# Designing an antibody Fv against a PadR family regulator

The target is a PadR family transcriptional regulator from Ignisphaera aggregans.

Target sequence: MARKAKYSWLRNLILAILATGSDIHGYIIYKKIENVVGEKWKPSIGTFYRVLVKLREEGLIECYRQNRRNICRITDKGIDYILSNIASHLPKFIGILSEILSAYKQILNSKKMEMPLEIKVKLNRLIEVLSTENHKKFKNS

Starting heavy (HC) and light (LC) chains, each numbered sequentially: VH: QVQLQESGPGLVAPSQSLSITCTVSGFSLTRYDVNWVRQPPGKGLEWLGMIYKGGKTDYNSALKSRLSISKDNSKSQVFLKMNSLHTDDTARYYCARELLIPMNYWGQGTTVTVSS VL: DIVLTQSPASLSASVGETVTITCRASGNIDNELAWYQQKQGKSPQLLVYYADSLEDGVPSRFSGSGSGTQYSLKINSLQPDDFGSYYCQHLGDPPTFGGGTKLEIK

Here is the predicted structure of the unmutated complex.
Amino acid sequence: MARKAKYSWLRNLILAILATGSDIHGYIIYKKIENVVGEKWKPSIGTFYRVLVKLREEGLIECYRQNRRNICRITDKGIDYILSNIASHLPKFIGILSEILSAYKQILNSKKMEMPLEIKVKLNRLIEVLSTENHKKFKNS
Amino acid sequence: QVQLQESGPGLVAPSQSLSITCTVSGFSLTRYDVNWVRQPPGKGLEWLGMIYKGGKTDYNSALKSRLSISKDNSKSQVFLKMNSLHTDDTARYYCARELLIPMNYWGQGTTVTVSS
Amino acid sequence: DIVLTQSPASLSASVGETVTITCRASGNIDNELAWYQQKQGKSPQLLVYYADSLEDGVPSRFSGSGSGTQYSLKINSLQPDDFGSYYCQHLGDPPTFGGGTKLEIK
Repeated sequence: MARKAKYSWLRNLILAILATGSDIHGYIIYKKIENVVGEKWKPSIGTFYRVLVKLREEGLIECYRQNRRNICRITDKGIDYILSNIASHLPKFIGILSEILSAYKQILNSKKMEMPLEIKVKLNRLIEVLSTENHKKFKNS
Repeated sequence: QVQLQESGPGLVAPSQSLSITCTVSGFSLTRYDVNWVRQPPGKGLEWLGMIYKGGKTDYNSALKSRLSISKDNSKSQVFLKMNSLHTDDTARYYCARELLIPMNYWGQGTTVTVSS
Repeated sequence: DIVLTQSPASLSASVGETVTITCRASGNIDNELAWYQQKQGKSPQLLVYYADSLEDGVPSRFSGSGSGTQYSLKINSLQPDDFGSYYCQHLGDPPTFGGGTKLEIK
């Protein structure tokens, strides 16, 4: 129960990475995860591969080996999972995040504190994503 | 249940060819890779090669000129052929399933003795 | 081409002891390493993959660790069933096995 909830973010992140790319080597997927969550909170490589196995067993991804490297892609079922499962929770998550960030910014301003650089970088990335997707043209393929 | 079982000739003369069949059950050869590994008596493990789920092969470079791996997906069989046998090819030969998780299912192995 | 050097080549230990087997790679392998146990007369069995992940059904007294070029398999509270040979394997291209470590009862 608690362990499955712990890995739900990892499942969702793997599917998102694969949905925005072509066939991707497992090590590159892992490095992309490390960049998102940081060195301190990244899963072990073994945990990562166990989650990949489960995603493949559920039909959400397919994998093959080329030159002894694991290469994976998202399936149509995986895309449907994003749309029906992950996306349905986005309104709640975004609402919660917005309220927390609003309070955090207000507190920092009142205490004359700077926002940590790590948080600024991730917020700038989020702003960039929202700015380039306002028209949703890239979803029609 | 996932199972692999090797079947080979037992005794083979030097300079002849070796053929071993790996028969699998509980999974499809179209969804998993299969490796071949051998072990000479009293010695360590040596990777020989593999066949990918899509049919492509890869070989130990030192043995590549003598090895051929193929499969028949409909019969659930993987084949190892080795030419120009030497007495040093005496070993127990294994097949093992792999994808994402390394070789986690092995056959029992079959012993091949190369002797005159 | 990665060469794996296992040490020790053989080891005698008593039931209840804790033992550590090492595997050194000739270059960085980024945790792409597995550990296998082989009991006499039996097929190899996967214990640990990607340096530190236990295969299903492997007792928790086994643990893997390491990074870069240096890796270890630790067996806590050695049991009679643990005696046999242990092999490390590089998971990259080409896949290579270490020379093995024979663990014998003292």

All structures and binding effects here come from computation, not measurement.

## LC N31D + LC Y50S

Problem: Say we engineer LC N31D + LC Y50S into the binder. Is a gain, a loss or no real change in binding predicted?

Solution: A large loss, so the starting design remains the incumbent. LC Y50, in CDR-L2, rests against target I45 and Y49, while LC N31 only grazes I45. The mutant cannot be placed reliably. Losing the aromatic ring is a plausible cause, though the two changes are not separated.

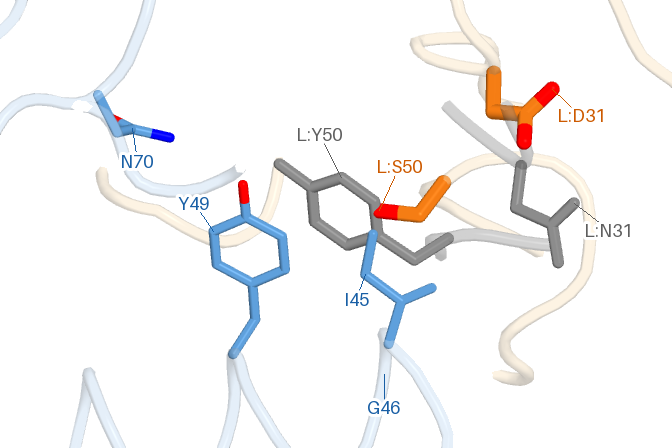
LC Y50S + LC N31D near target I45, G46 and Y49, with old side chains gray, new ones orange and target residues blue. Here and below, any dashes link polar atoms that lie close in one sampled model; some don't hold up in repeat predictions, and the text doesn't count them.

## HC Y52P + LC D52R

Problem: Would HC Y52P + LC D52R be expected to hurt the binder's grip?

Solution: Yes, severely. HC Y52, in CDR-H2, lies against target R65 and hydrogen-bonds to the R68 backbone; LC D52 merely brushes target S44. No dependable complex emerges. Proline cannot donate that hydrogen bond, but the LC charge reversal may also contribute.

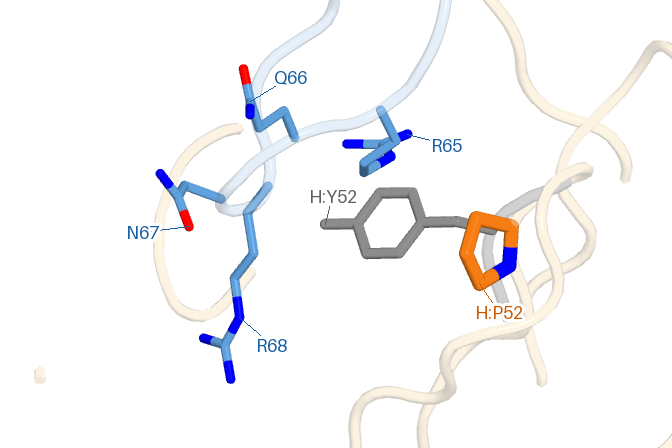
HC Y52P beside target R65 through R68.

## HC I101L + LC N31Q

Problem: Does HC I101L + LC N31Q make the modelled association less stable?

Solution: No, it becomes more stable, and this mutant is the new incumbent. In CDR-H3, HC I101 touches target V53, whereas leucine reaches both V53 and Y49. LC Q31 grazes target I45, as asparagine did. Leucine's different branching may suit this hydrophobic patch, although neither change is tested alone.

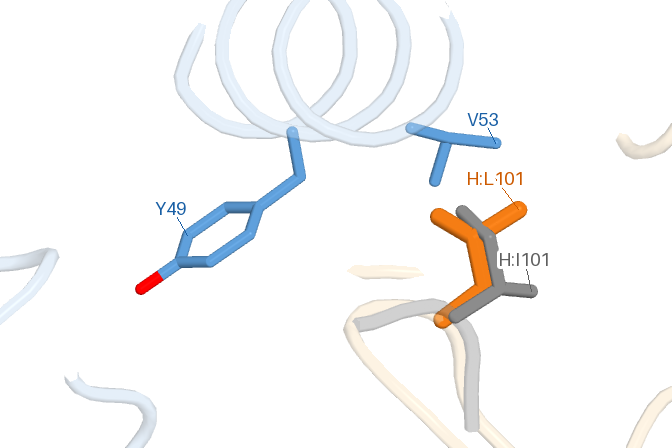
HC I101L with target Y49 and V53.

## HC R31S

Problem: After HC R31S, how well is the binder predicted to bind?

Solution: Better than before, and the change is kept. HC R31, in CDR-H1, hydrogen-bonds to target R56 through its backbone, but also presses a positive side chain against that arginine. Serine preserves the bond and presumably relieves the repulsion. Elsewhere, HC E98 gains packing against target R65, and the LC L91 backbone bonds to target R68.

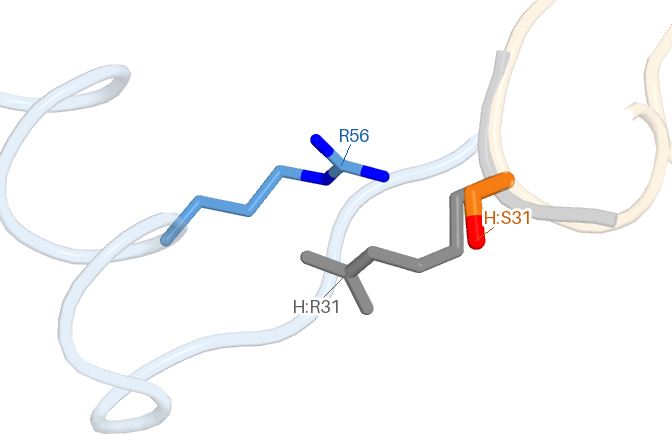
HC R31S next to target R56.

## HC D33W + LC S53Y

Problem: Does HC D33W + LC S53Y improve predicted binding, or is it a liability?

Solution: It is a major liability. HC D33, in CDR-H1, forms a salt bridge with target R65, and LC S53, in CDR-L2, sits against target G46. The mutant's position is uncertain. Tryptophan removes the charge pairing and tyrosine may crowd the target helix; either could be responsible.

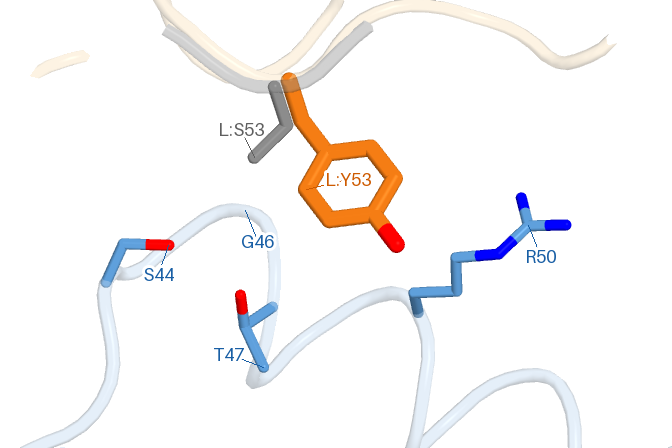
LC S53Y near target S44, G46, T47 and R50.

## HC Y52F

Problem: How does HC Y52F alter the computed interaction?

Solution: It is greatly diminished. The tyrosine nestles against target R65 and R68 and bonds to the R68 backbone. Phenylalanine keeps the ring, yet gives no trustworthy complex. Since only the hydroxyl is missing, its hydrogen bond appears important.

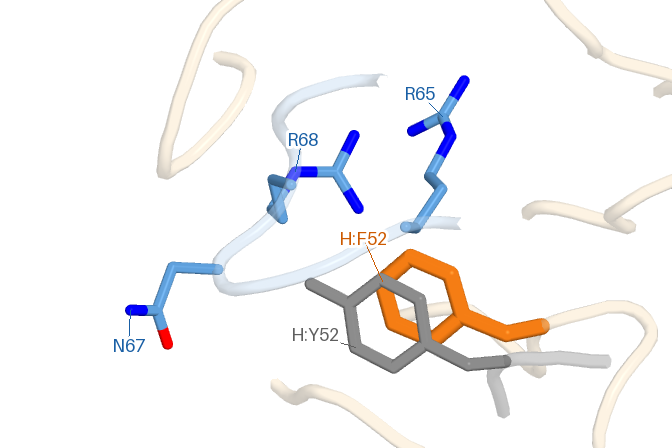
HC Y52F with target R65, N67 and R68.

## LC D93N

Problem: Suppose we introduce LC D93N. Should we expect a gain, a loss or no real change in binding?

Solution: A gain, making this mutant the incumbent. In CDR-L3, LC D93 leans on target R68 without forming a salt bridge. Asparagine retains that contact and adds packing and a hydrogen bond with target N67. An amide can donate as well as accept hydrogen bonds, which may suit this loop better than a negative charge.

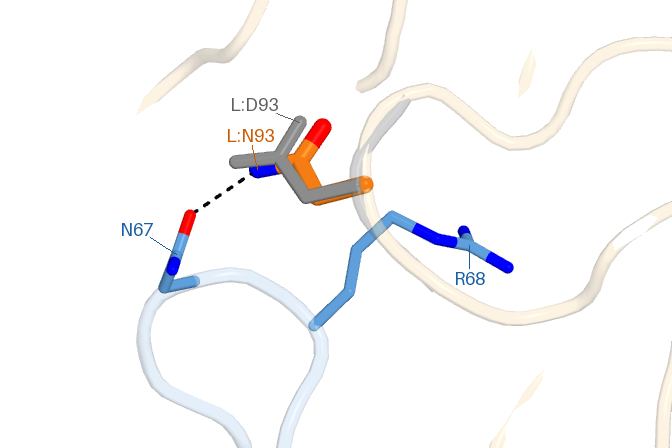
LC D93N beside target N67 and R68.

## HC S31I + LC S53R

Problem: Would HC S31I + LC S53R weaken the predicted grip?

Solution: Yes, sharply. The HC S31 backbone bonds to target R56, and LC S53 touches target G46. The mutant has no reliable placement. Both changes add bulk, and the new arginine could repel nearby target R50, but their effects cannot be separated.

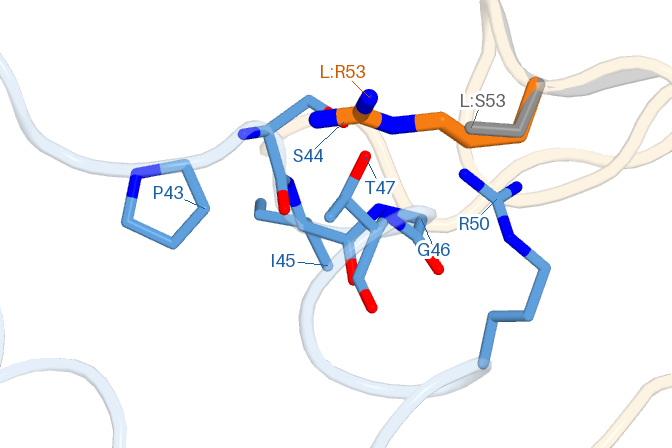
LC S53R, overlaid on the earlier pose, near target G46, T47 and R50.

## HC D33E

Problem: Is the association expected to be less stable with HC D33E?

Solution: Yes, much less. HC D33 both packs against target R65 and pairs with its charge. Glutamate is equally negative, but leaves the binding mode unresolved. Its extra methylene probably misplaces the carboxylate, suggesting that reach matters alongside charge.

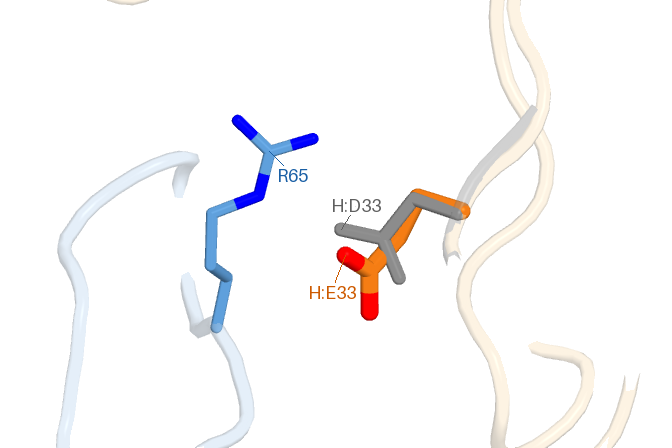
HC D33E, overlaid on the earlier pose, with target R65.

## HC Y52K + LC D52S

Problem: With HC Y52K + LC D52S, how well should the binder bind?

Solution: Far less well, by prediction. HC Y52 again gives up its ring and hydroxyl, while LC D52 has only a glancing contact with target S44 to lose. No credible complex results. Lysine beside target R65 and R68 would face repulsion, though the LC change may share the blame.

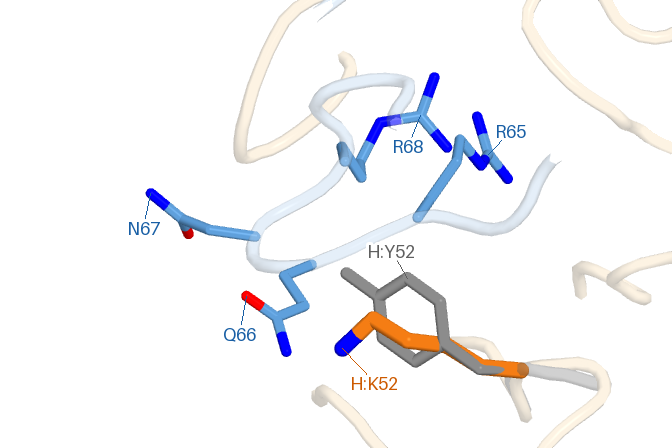
HC Y52K, overlaid on the earlier pose, near target R65 through R68.

## HC L101Y

Problem: Is HC L101Y an improvement or a liability for modelled binding?

Solution: A serious liability. Leucine touches target Y49 and V53; tyrosine keeps only V53, and the binder shifts. HC S31 and HC Y32 lose their hydrogen bonds to target R56, and HC D33 loses packing against R65. New contacts form (HC Y32 with target E57, HC L100 with R56, LC D30 with Y27) but evidently do not compensate. The ring seems too large for this spot.

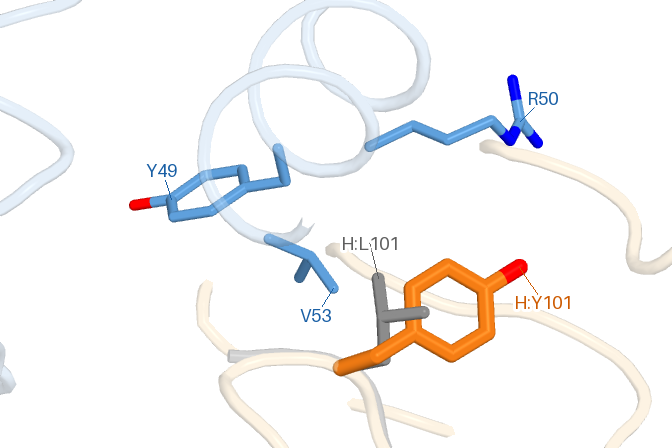
HC L101Y with target Y49, R50 and V53.

## HC K53R

Problem: What does HC K53R do to the predicted interaction?

Solution: It diminishes it greatly. HC K53, in CDR-H2, bonds to the target C63 backbone and rests on Y64, despite the like charge of target R56 nearby. The mutant cannot be positioned with confidence. Arginine's broader tip may fit poorly here, but the contacts do not settle the cause.

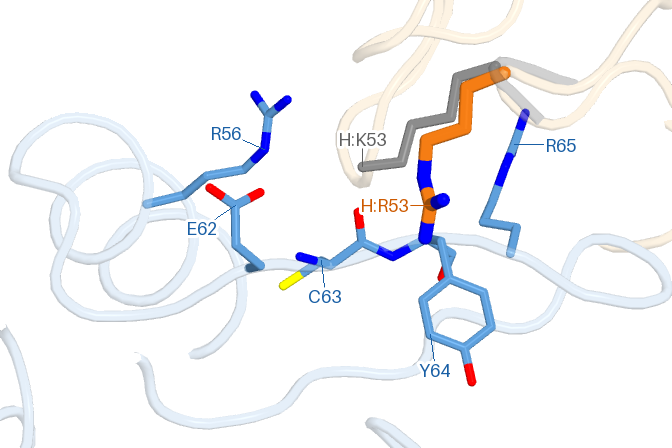
HC K53R, overlaid on the earlier pose, near target R56, C63 and Y64.

## LC Y50D

Problem: Say we make LC Y50D. Is the forecast a gain, a loss or no real change in binding?

Solution: A large loss. LC Y50 covers target I45, G46 and Y49, and with aspartate no convincing complex forms. A short, charged side chain is probably a poor cover for this largely nonpolar surface, consistent with the earlier mutant carrying serine here.

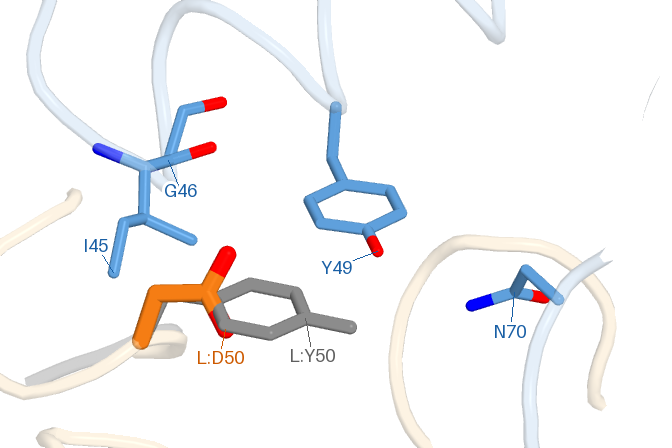
LC Y50D, overlaid on the earlier pose, with target I45, G46 and Y49.

## HC Y32V + HC D33Y

Problem: Would HC Y32V + HC D33Y be expected to loosen the binder's hold?

Solution: Yes, drastically, so the incumbent stays. HC Y32 hydrogen-bonds to target R56, and HC D33 pairs with target R65. The mutant's placement is unreliable. Valine lacks the hydroxyl and tyrosine lacks the charge, so either change could explain the result.

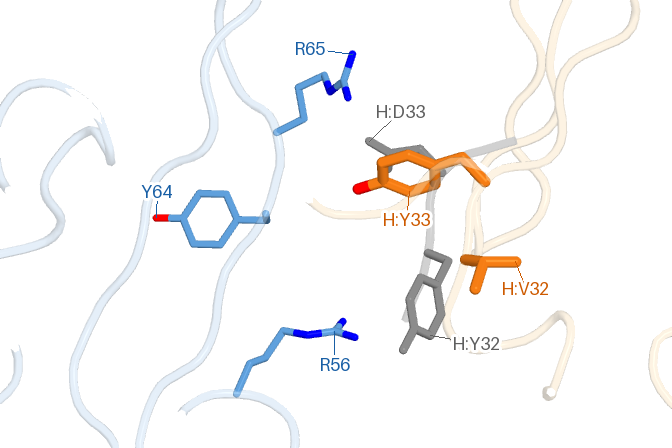
HC D33Y + HC Y32V near target R56, Y64 and R65.

## What this target wants

The best design carries HC R31S + HC I101L + LC N31Q + LC D93N. It is predicted to bind far better than the start, with a confidently modelled interface.

Final sequences: VH: QVQLQESGPGLVAPSQSLSITCTVSGFSLTSYDVNWVRQPPGKGLEWLGMIYKGGKTDYNSALKSRLSISKDNSKSQVFLKMNSLHTDDTARYYCARELLLPMNYWGQGTTVTVSS VL: DIVLTQSPASLSASVGETVTITCRASGNIDQELAWYQQKQGKSPQLLVYYADSLEDGVPSRFSGSGSGTQYSLKINSLQPDDFGSYYCQHLGNPPTFGGGTKLEIK

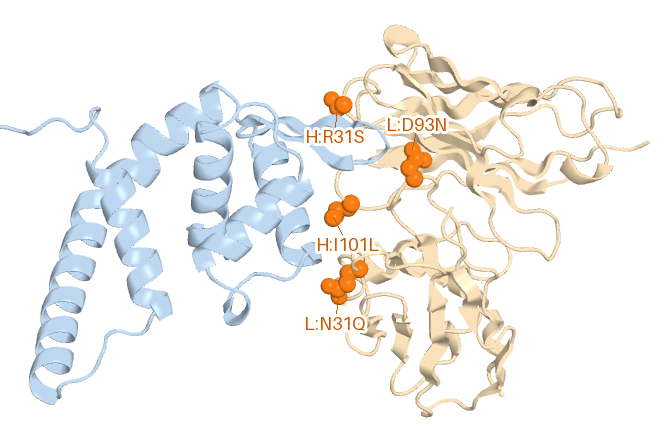
The final complex, with the target pale blue, the binder pale orange and side chains that differ from the start as orange spheres.

Around target R65 and R68, the predictions favor precise polar partners: aspartate at HC 33, tyrosine with its hydroxyl at HC 52, and neutral asparagine at LC 93, reaching target N67. HC E98, never varied, forms salt bridges with both arginines. Near target R56, they favor small, uncharged serine at HC 31, with HC Y32 and HC K53 retained.

Along the helix from target I45 to V53, they favor fitted hydrophobic packing: tyrosine at LC 50 and leucine at HC 101, beside the unvaried HC L100. The evidence for HC L101 over isoleucine, LC Q31, HC Y32 and a small LC S53 comes only from paired changes.

The predictions argue against arginine at HC 31, tyrosine at HC 101 and aspartate at LC 50. They also warn against assuming that similar residues are interchangeable: HC Y52F, HC D33E and HC K53R each bring a large computed loss.